# Reviewing a nanobody against a resolvase N-terminal domain

## The starting design and how it sits

The target is the N-terminal domain of a resolvase from an unclassified Mesorhizobium; resolvases are enzymes that cut and rejoin DNA. The binder is a nanobody of 113 residues. Residues are numbered sequentially along each chain shown, not by an antibody scheme.

Target sequence: MTAPHETALYVRCPNGDSNRESADDYSDVVTRLSPEWRVIVCKDQIQWILQRIDGKRHGRTRWVGRSYLRDRDALIQVCRTNLGEIDPIALSALSTLPEMIGVQS

Starting binder sequence: DVQLVESGGGLVQPGGSLRLSCAASESLTNLDPMAWYRQGPGEQRELVAVILGRRYTVYADSVKGRFTISRDNAKNMVYLLMSNLRPEDTAVYYCNRIGAKPWGQGTQVTVSS

Predicted complex (target, then binder):
Amino acid sequence: MTAPHETALYVRCPNGDSNRESADDYSDVVTRLSPEWRVIVCKDQIQWILQRIDGKRHGRTRWVGRSYLRDRDALIQVCRTNLGEIDPIALSALSTLPEMIGVQS
Amino acid sequence: DVQLVESGGGLVQPGGSLRLSCAASESLTNLDPMAWYRQGPGEQRELVAVILGRRYTVYADSVKGRFTISRDNAKNMVYLLMSNLRPEDTAVYYCNRIGAKPWGQGTQVTVSS
């Protein structure tokens, strides 16, 4: 659960449109889990987002957030709930994350 | 098969700095989770630093604040900047994509007074 004051007061950096969290070429992807699922770090680096493809819109792939987490173990559990078995390489990448986002391991 | 060549190791005094380089034989993208590992004498190989995506980094507690991992996709390189080196940082350092099985030769870092 996100603290409301951090979300409400945050001024987003004015990056180009290609760095949108919904973009297929978003730069801060933690890992792909499957052709239709991935985990990213949000632009403000305060949470991990499990995303799924929301189909193709006008020939462009669009990613939509499905779950928002700050706890690594919860993130892994939610990934298992949505996908079942996680690819071992992807699981290895997720396992390198700190226990809580914002705390380095 | 992606080949990775580590370089930049050497002998340095405590408190010194080194920059390790990792050159990949194939193009790397921000989706390739890259890491530096090290193996000290008689020890198991341990994870030192990870870079996920363009700049999301994770460090082992023993090196936080002293080491910095970075990547330069235009040059197909991954780097480890090591500062304030200590004798316990002595090890062979390896670069690899997380989960990849073939290890390179590594580069020796020796920190000795």
């Amino acid at each position: 659960m996100t603290a409301p004051h951090e979300t409400a007061l945050y001024v987003r950096c004015p990056n180009g449109d290609s760095n949108r969290e919904s973009a297929d070429d978003y730069s801060d992807v933690v890992t792909r889990l499957s052709p239709e699922w991935r985990v990213i770090v949000c632009k403000d680096q305060i949470q991990w987002i499990l995303q799924r493809i929301d189909g193709k819109r006008h020939g462009r792939t669009r990613w939509v957030g499905r779950s928002y987490l700050r706890d690594r173990d919860a993130l892994i559990q939610v990934c298992r709930t949505n996908l079942g078995e996680i690819d071992p390489i992807a699981l290895s990448a997720l396992s390198t994350l700190p226990e809580m986002i914002g705390v380095q391991s | 098969d992606v080949q990775l060549v580590e370089s930049g190791g050497g002998l340095v005094q405590p408190g010194g700095s080194l920059r390790l380089s990792c050159a990949a034989s194939e193009s790397l993208t921000n989706l390739d989770p890259m890491a530096w590992y090290r193996q000290g004498p008689g020890e198991q190989r341990e994870l030192v630093a990870v870079i996920l995506g363009r700049r999301y980094t994770v460090y082992a507690d023993s090196v936080k604040g002293r080491f910095t991992i970075s990547r330069d996709n235009a040059k197909n390189m991954v780097y480890l900047l090591m500062s304030n080196l200590r004798p316990e940082d002595t090890a062979v350092y390896y670069c690899n994509r997380i989960g990849a099985k073939p290890w390179g030769q590594g580069t020796q870092v020796t920190v000795s007074s």

Every structure here is computed, and so is every effect on binding, which is judged from how a structure prediction model rates the interface; nothing is measured.

In the starting model, CDR2 does most of the work. The binder's Leu52 rests on the target's Val30, Tyr56 lies against the target's Val41 and Leu97, and Val58 meets the target's Pro98. Backbone hydrogen bonds join the binder's Gly53 to the target's Val29, and the binder's Arg54 to the target's Ser27. Around this core, the binder's Leu31 in CDR1 covers the target's Val29, Pro33 touches the target's Ala93, and Ile98 in CDR3 sits on the target's helix at Ser92 and Thr96. Two further residues, Val50 and the framework's Leu47, also reach the target's Thr96. The surface is therefore mostly greasy, with a polar edge near the target's Ser27 and Asp28.

## The middle of CDR2

For binding to the target, p.Leu52Tyr is predicted to be strongly beneficial, and it becomes the template. Leu52 only packs on the target's Val30. Tyr52 keeps that contact, adds the target's Leu97, and hydrogen-bonds to the backbone of the target's Ala93, Thr96 and Leu97 and to the side chain of Thr96. Some contacts from Pro33, Val50 and Gly53 drop out. A likely reason for the gain is that tyrosine pairs a greasy ring with a polar hydroxyl, so it can serve both kinds of neighbor.

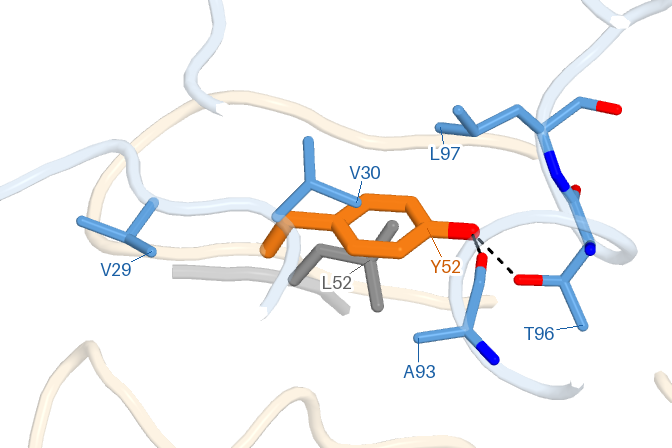
Close-up of p.Leu52Tyr, with the old side chain in gray, the new one in orange and the target's Val29, Val30, Ala93, Thr96 and Leu97 in blue. The close-ups each come from a single predicted structure, whose polar contacts are dashed; the discussion ignores those that don't recur across predictions.

With p.Tyr52Arg + p.Arg55Tyr, the binder likely ranks far below the template, which stays in place. In the template, Arg55 forms a salt bridge with the target's Asp28 and hydrogen-bonds to the backbone of the target's Lys43, while Tyr52 holds the contacts just described. The model finds no reliable placement for either new residue. Tyr55 has no charge to offer Asp28, which probably hurts, but the pair cannot be separated.

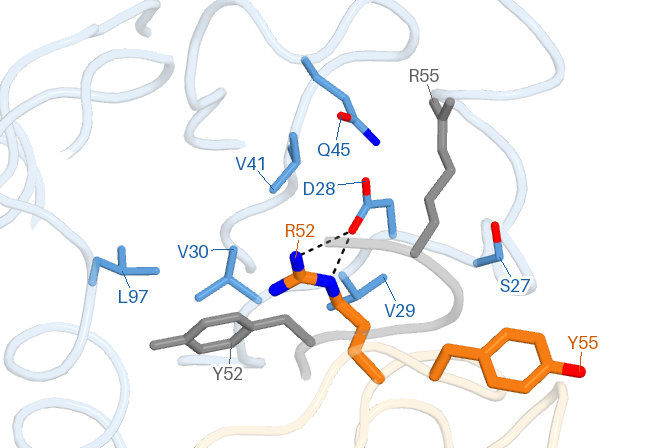
Close-up of p.Tyr52Arg + p.Arg55Tyr with the target's Ser27, Asp28, Val29, Val30, Val41, Gln45 and Leu97.

The next variant is p.Arg55Ser + p.Tyr56His, and its predicted binding is much weakened relative to the template, which is kept. Tyr56 in the template packs on the target's Val41, Gln45 and Ile101 and hydrogen-bonds to the target's Trp48. Neither Ser55 nor His56 is placed with confidence. Serine is uncharged and cannot replace the salt bridge to Asp28, a plausible part of the loss, though the share due to His56 is unknown.

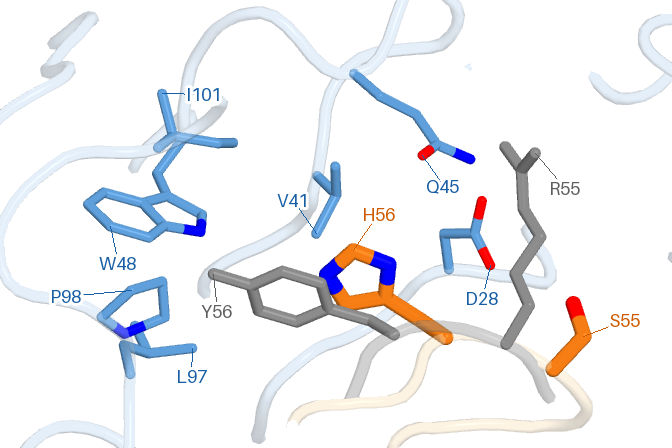
Close-up of p.Arg55Ser + p.Tyr56His with the target's Asp28, Val41, Gln45, Trp48, Leu97, Pro98 and Ile101.

## CDR3, CDR1 and the flanks of CDR2

Under p.Ile98Tyr, the predicted affinity moves sharply downward, and the template stands. Ile98 packs on the target's Ser92 and Ala93, both small helix residues. Tyr98 has no dependable position in the model. It is both larger and more polar than isoleucine, and this variant alone does not say which difference matters.

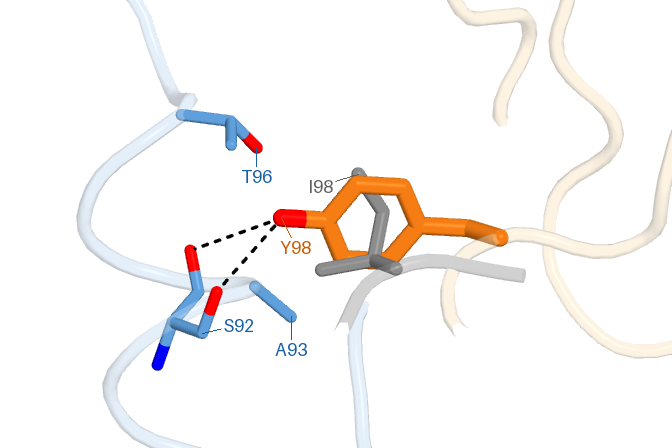
Close-up of p.Ile98Tyr with the target's Ser92, Ala93 and Thr96.

Take p.Leu31Tyr + p.Tyr56Asn and binding to the target: the predicted direction is downward, so the template is unchanged. Tyr31 makes only marginal contact with the target's Val29, where Leu31 packs properly. Asn56 still meets the target's Val41 and hydrogen-bonds to Gln45, but gives up Ile101 and the bond to Trp48. Arg54 also loses its backbone hydrogen bond to Asp28. Asparagine has no aromatic ring to cover greasy surface, which may account for some of the drop.

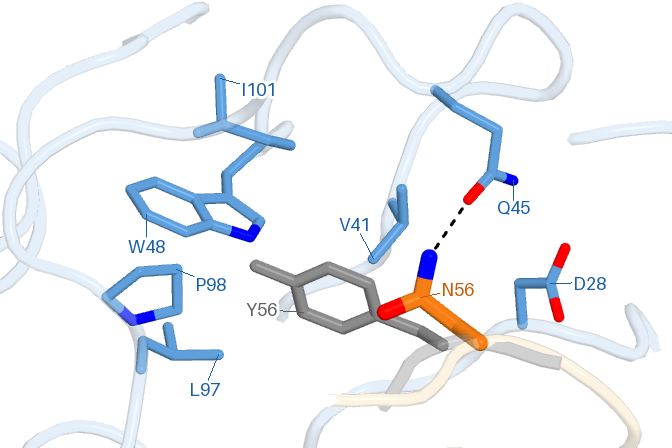
Close-up of p.Tyr56Asn with the target's Asp28, Val41, Gln45, Trp48, Leu97, Pro98 and Ile101.

The swap p.Val50Trp is expected to weaken binding substantially, and it is not carried forward. Val50 makes only a light contact with the target's Thr96, so there is little direct contact to lose. Trp50 cannot be placed reliably. Tryptophan is much bulkier than valine, and crowding is a reasonable guess, but the contacts do not prove it.

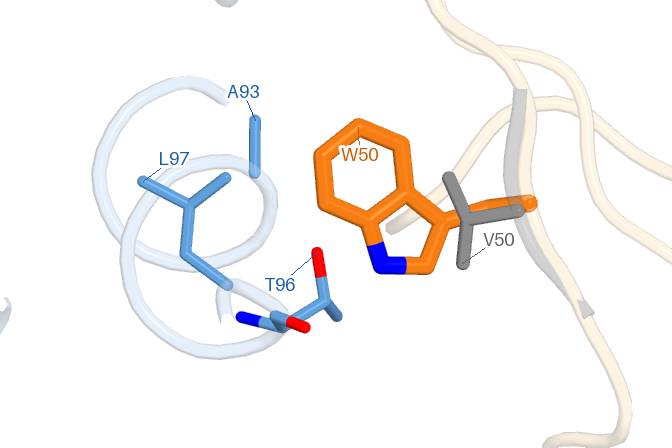
Close-up of p.Val50Trp, laid onto the earlier design's pose, with the target's Ala93, Thr96 and Leu97.

For binding to the target, p.Ile98Phe is predicted to be roughly neutral, and the template remains as it is. Phe98 lets go of the target's Ser92, keeps Ala93 and picks up Thr96; elsewhere, Tyr56 loses its hydrogen bond to Trp48. Phenylalanine is nearly as large as tyrosine but has no hydroxyl. Since Tyr98 fares so much worse, the polar group looks more troublesome here than the ring.

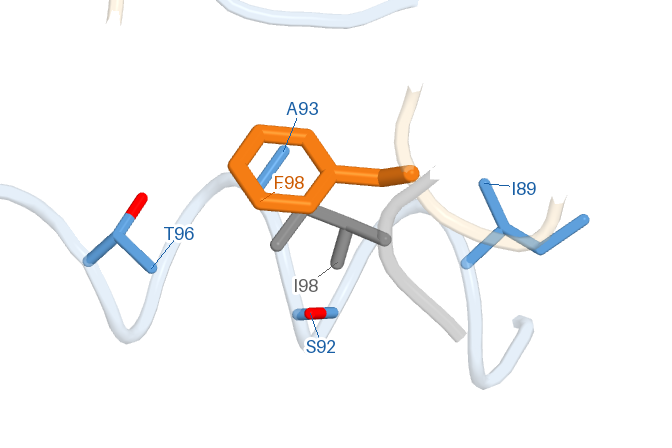
Close-up of p.Ile98Phe with the target's Ile89, Ser92, Ala93 and Thr96.

With p.Tyr56Pro, the binder likely ranks far below the template, which is retained. This single swap removes the residue that packs on the target's Val41, Gln45 and Ile101 and bonds to Trp48, and Pro56 has no confident placement. Proline offers neither an aromatic ring nor a hydroxyl, so it can replace little of what Tyr56 supplies.

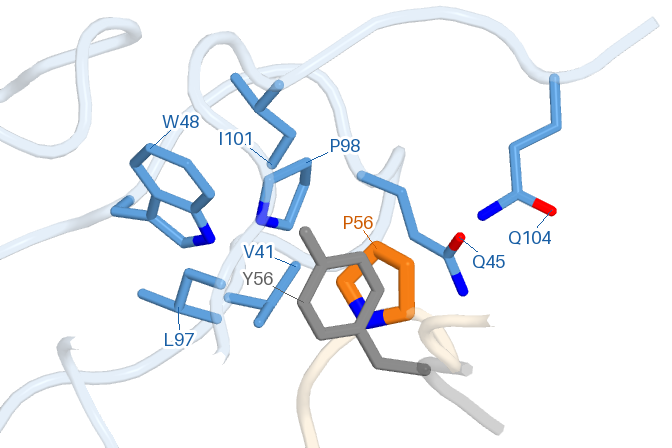
Close-up of p.Tyr56Pro, laid onto the earlier design's pose, with the target's Val41, Gln45, Trp48, Leu97, Pro98, Ile101 and Gln104.

## Position 52 and its neighbors

The next variant is p.Tyr52Asp, and its predicted binding is much weakened relative to the template, which holds. The model does not settle on a position for Asp52. A small, negatively charged side chain is a poor match for the target's greasy Val30 and Leu97, which Tyr52 covers. Because this swap comes alone, the loss can be assigned to position 52.

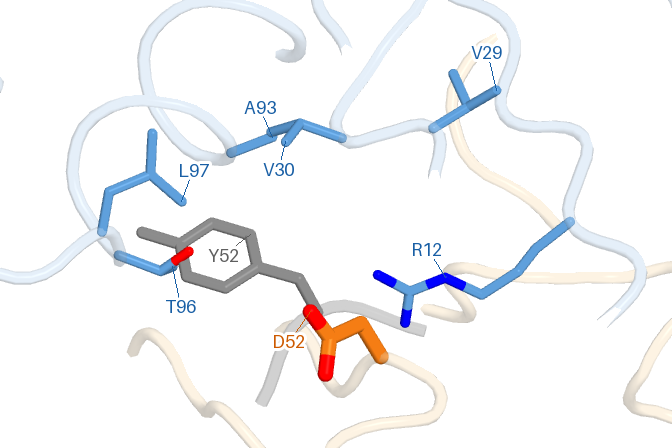
Close-up of p.Tyr52Asp with the target's Arg12, Val29, Val30, Ala93, Thr96 and Leu97.

Under p.Tyr52Phe + p.Tyr56Trp, the predicted affinity moves downward, and the template is kept. Phe52 still packs on the target's Val30 and Leu97 but loses every hydrogen bond that Tyr52 makes. Trp56 keeps the packing on Val41, Gln45 and Ile101 but not the bond to Trp48. Arg54's backbone bond to Asp28 goes too. With the packing largely intact, the missing hydroxyls are the likeliest reason, though the two positions cannot be told apart.

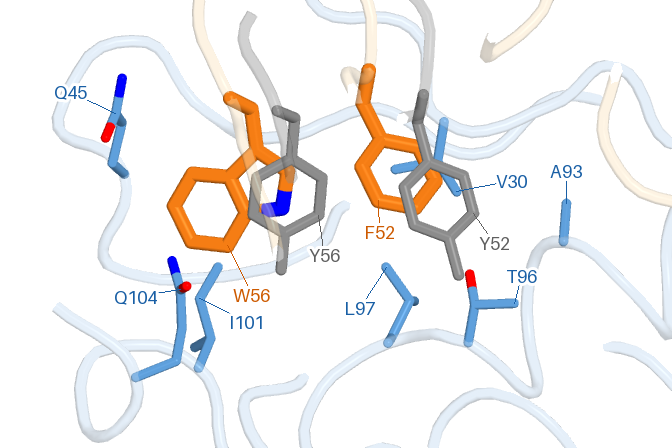
Close-up of p.Tyr52Phe + p.Tyr56Trp with the target's Val30, Gln45, Ala93, Thr96, Leu97, Ile101 and Gln104.

Take p.Leu31Phe + p.Tyr52Trp and binding to the target: the predicted direction is strongly downward, and the template does not change. Neither Phe31 nor Trp52 is placed with confidence, so the contacts with the target's Val29, Val30 and Leu97 are no longer assured. Tryptophan is aromatic but bulkier than tyrosine and lacks its hydroxyl, which may matter; the effect of Phe31 stays unresolved.

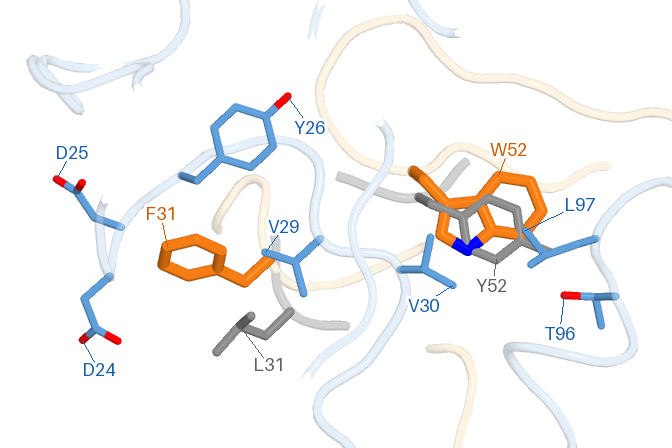
Close-up of p.Leu31Phe + p.Tyr52Trp with the target's Asp24, Asp25, Tyr26, Val29, Val30, Thr96 and Leu97.

## CDR1 and CDR3 at the target's helix

The pair p.Pro33Ile + p.Ile98Leu is expected to improve binding, and it becomes the new template. Ile33 brushes the target's Val30 and Ala93 as lightly as Pro33 did. Leu98 moves its packing from Ser92 and Ala93 to Thr96. Meanwhile Leu47 loses its contact with Thr96, and Tyr52 its hydrogen bond to that side chain. The listed contacts do not explain the gain, and neither swap can claim it. Both new residues do remain greasy, in keeping with their surroundings.

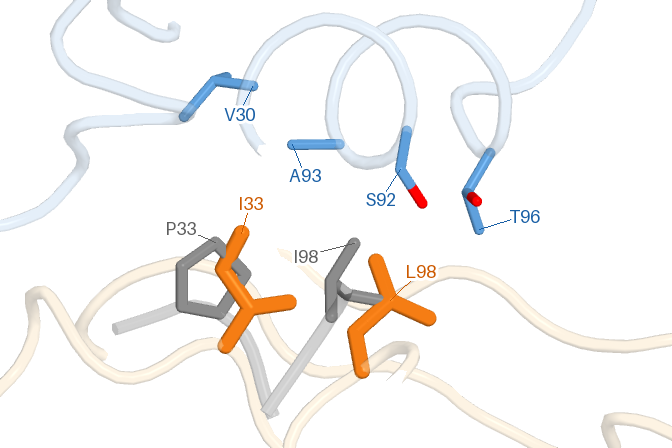
Close-up of p.Pro33Ile + p.Ile98Leu with the target's Val30, Ser92, Ala93 and Thr96.

For binding to the target, p.Tyr52His + p.Tyr56Trp is predicted to be strongly detrimental, so the template stays. Here Tyr52 packs on the target's Val30, Ala93 and Leu97 and hydrogen-bonds to the backbone of Ala93 and Leu97. Neither replacement has a trustworthy pose. Histidine is smaller and more polar than tyrosine, probably a weaker cover for this greasy patch, but Trp56 may share the blame.

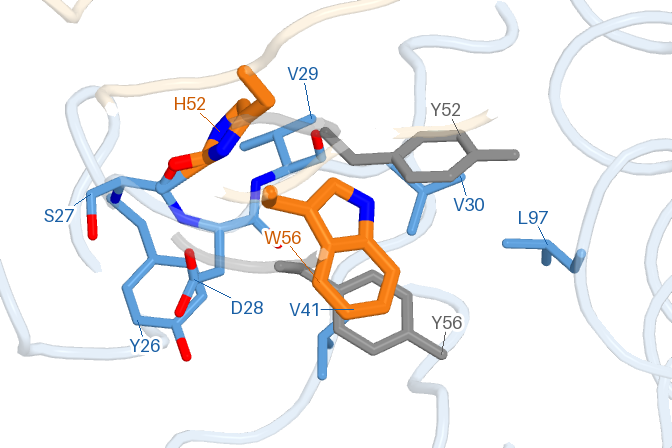
Close-up of p.Tyr52His + p.Tyr56Trp with the target's Tyr26, Ser27, Asp28, Val29, Val30, Val41 and Leu97.

## The CDR2 turn and the end of CDR3

With p.Gly53Ala + p.Arg55Lys, the binder likely ranks far below the template, which is kept. Ala53 packs on the target's Asp28, but Lys55 only grazes Asp28 and Gln45, losing the salt bridge and the bond to Lys43's backbone. Leu31's packing and both of Arg54's backbone bonds vanish as well. Lysine keeps the positive charge, so charge alone seems insufficient at position 55, although Ala53 may contribute.

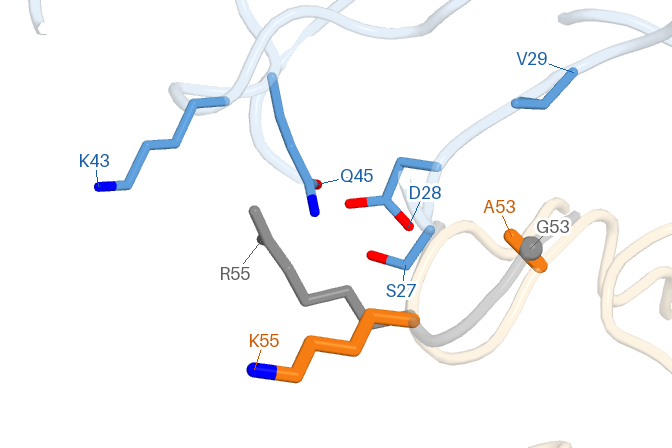
Close-up of p.Gly53Ala + p.Arg55Lys with the target's Ser27, Asp28, Val29, Lys43 and Gln45.

The next variant is p.Arg54Gln + p.Gly99Asp, and its predicted binding is improved relative to the template, which it replaces. Gln54 keeps the backbone hydrogen bonds to the target's Ser27 and Asp28 and gives up only side-chain packing on Ser27. Asp99 makes a hydrogen bond to the target's Ser92, where Gly99 had no steady contact, and Arg55 now also packs on Asp28. The new polar partner for Ser92 is a sensible explanation, but the swaps arrive together.

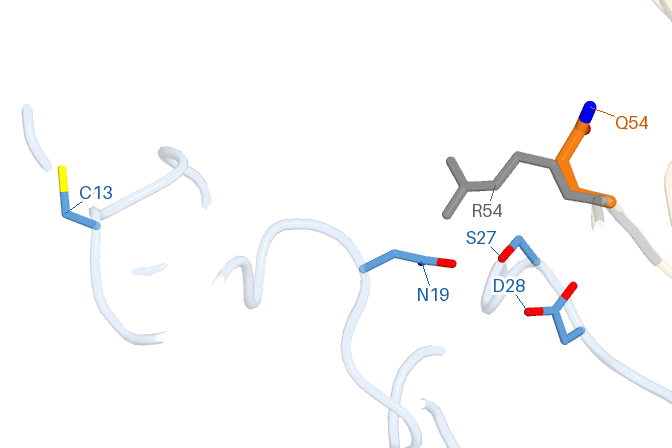
Close-up of p.Arg54Gln with the target's Cys13, Asn19, Ser27 and Asp28.

Under p.Tyr52Ile + p.Tyr56Trp, the predicted affinity moves sharply downward, and the template stands. Tyr56 now packs on the target's Val41, Leu97 and Ile101. Neither Ile52 nor Trp56 is placed reliably. Isoleucine is greasy but cannot hydrogen-bond to the backbone of Ala93 and Leu97 as Tyr52 does, a probable part of the loss.

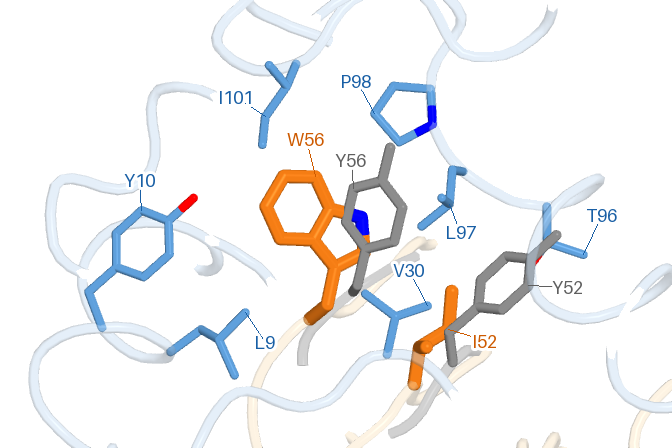
Close-up of p.Tyr52Ile + p.Tyr56Trp with the target's Leu9, Tyr10, Val30, Thr96, Leu97, Pro98 and Ile101.

Take p.Gln54Arg + p.Lys101Gly and binding to the target: the predicted direction is close to none, and the template is retained. Arg54 regains packing on the target's Ser27 and keeps both backbone bonds, while Arg55 loses its packing on Asp28. Position 101 has no steady target contact before or after. Because the bonds at 54 come from the backbone, its side chain may matter less, unless the two swaps offset each other.

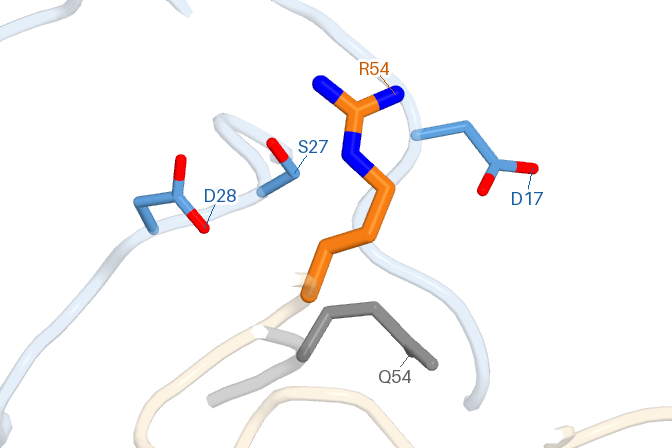
Close-up of p.Gln54Arg with the target's Asp17, Ser27 and Asp28.

The pair p.Gln54Leu + p.Thr57Pro is expected to weaken binding substantially, and the template is unchanged. Neither new residue has a confident pose, which puts the backbone bonds at 54 in doubt. Thr57 makes no steady target contact itself. Proline stiffens a backbone, so it may disturb the loop, but Leu54 cannot be cleared.

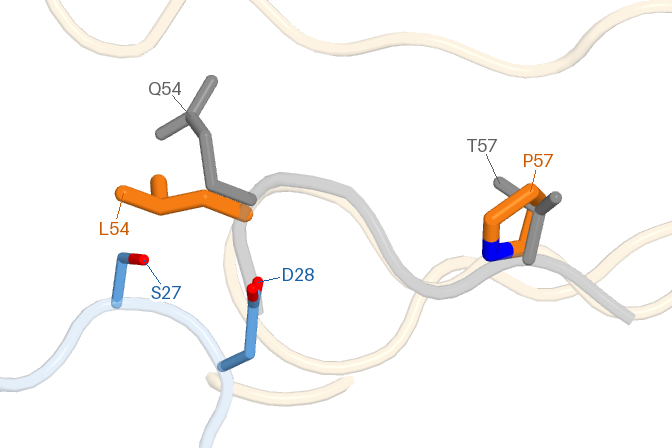
Close-up of p.Gln54Leu + p.Thr57Pro, laid onto the earlier design's pose, with the target's Ser27 and Asp28.

## The resulting design

The best design by prediction carries p.Pro33Ile, p.Leu52Tyr, p.Arg54Gln, p.Ile98Leu and p.Gly99Asp, and is predicted to bind far better than the start.

Final binder sequence: DVQLVESGGGLVQPGGSLRLSCAASESLTNLDIMAWYRQGPGEQRELVAVIYGQRYTVYADSVKGRFTISRDNAKNMVYLLMSNLRPEDTAVYYCNRLDAKPWGQGTQVTVSS

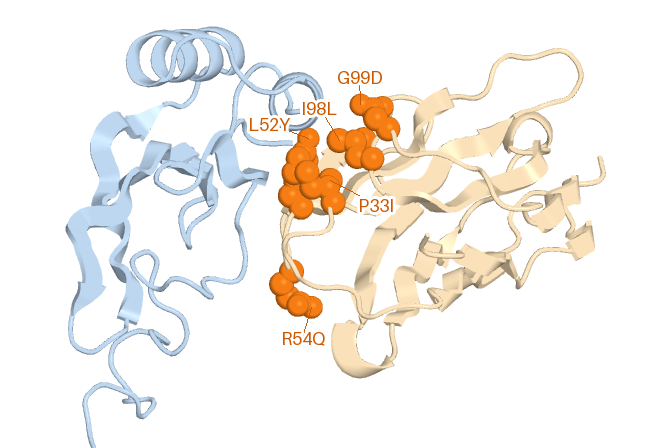
The whole final complex, with the target in pale blue, the binder in pale orange and the side chains that differ from the start as orange spheres.

## What this target wants from a binder

The predictions favor a CDR2 that is aromatic in the middle and positively charged beside it. Position 52 carries the most: it favors tyrosine, which covers the target's Val30 and Leu97 while bonding to the helix end. Aspartate alone costs a great deal there, and every other replacement appears only in weaker pairs. Position 56 also favors tyrosine; proline alone is costly, while histidine, asparagine and tryptophan are seen only alongside other swaps. Position 55 favors arginine for the target's Asp28, with the caution that its replacements were never tried alone.

Position 54 seems to serve through its backbone, and glutamine or arginine both look acceptable. Facing the target's helix, position 98 favors a greasy side chain such as isoleucine, leucine or phenylalanine, and tyrosine is best avoided. Aspartate at 99 offers the target's Ser92 a polar partner, and isoleucine at 33 is compatible with a good interface, but neither has been isolated. Leucine at 31 and valine at 50 are best left alone, the first on paired evidence only. Proline within CDR2 is a risk: it is harmful at 56 and part of a harmful pair at 57.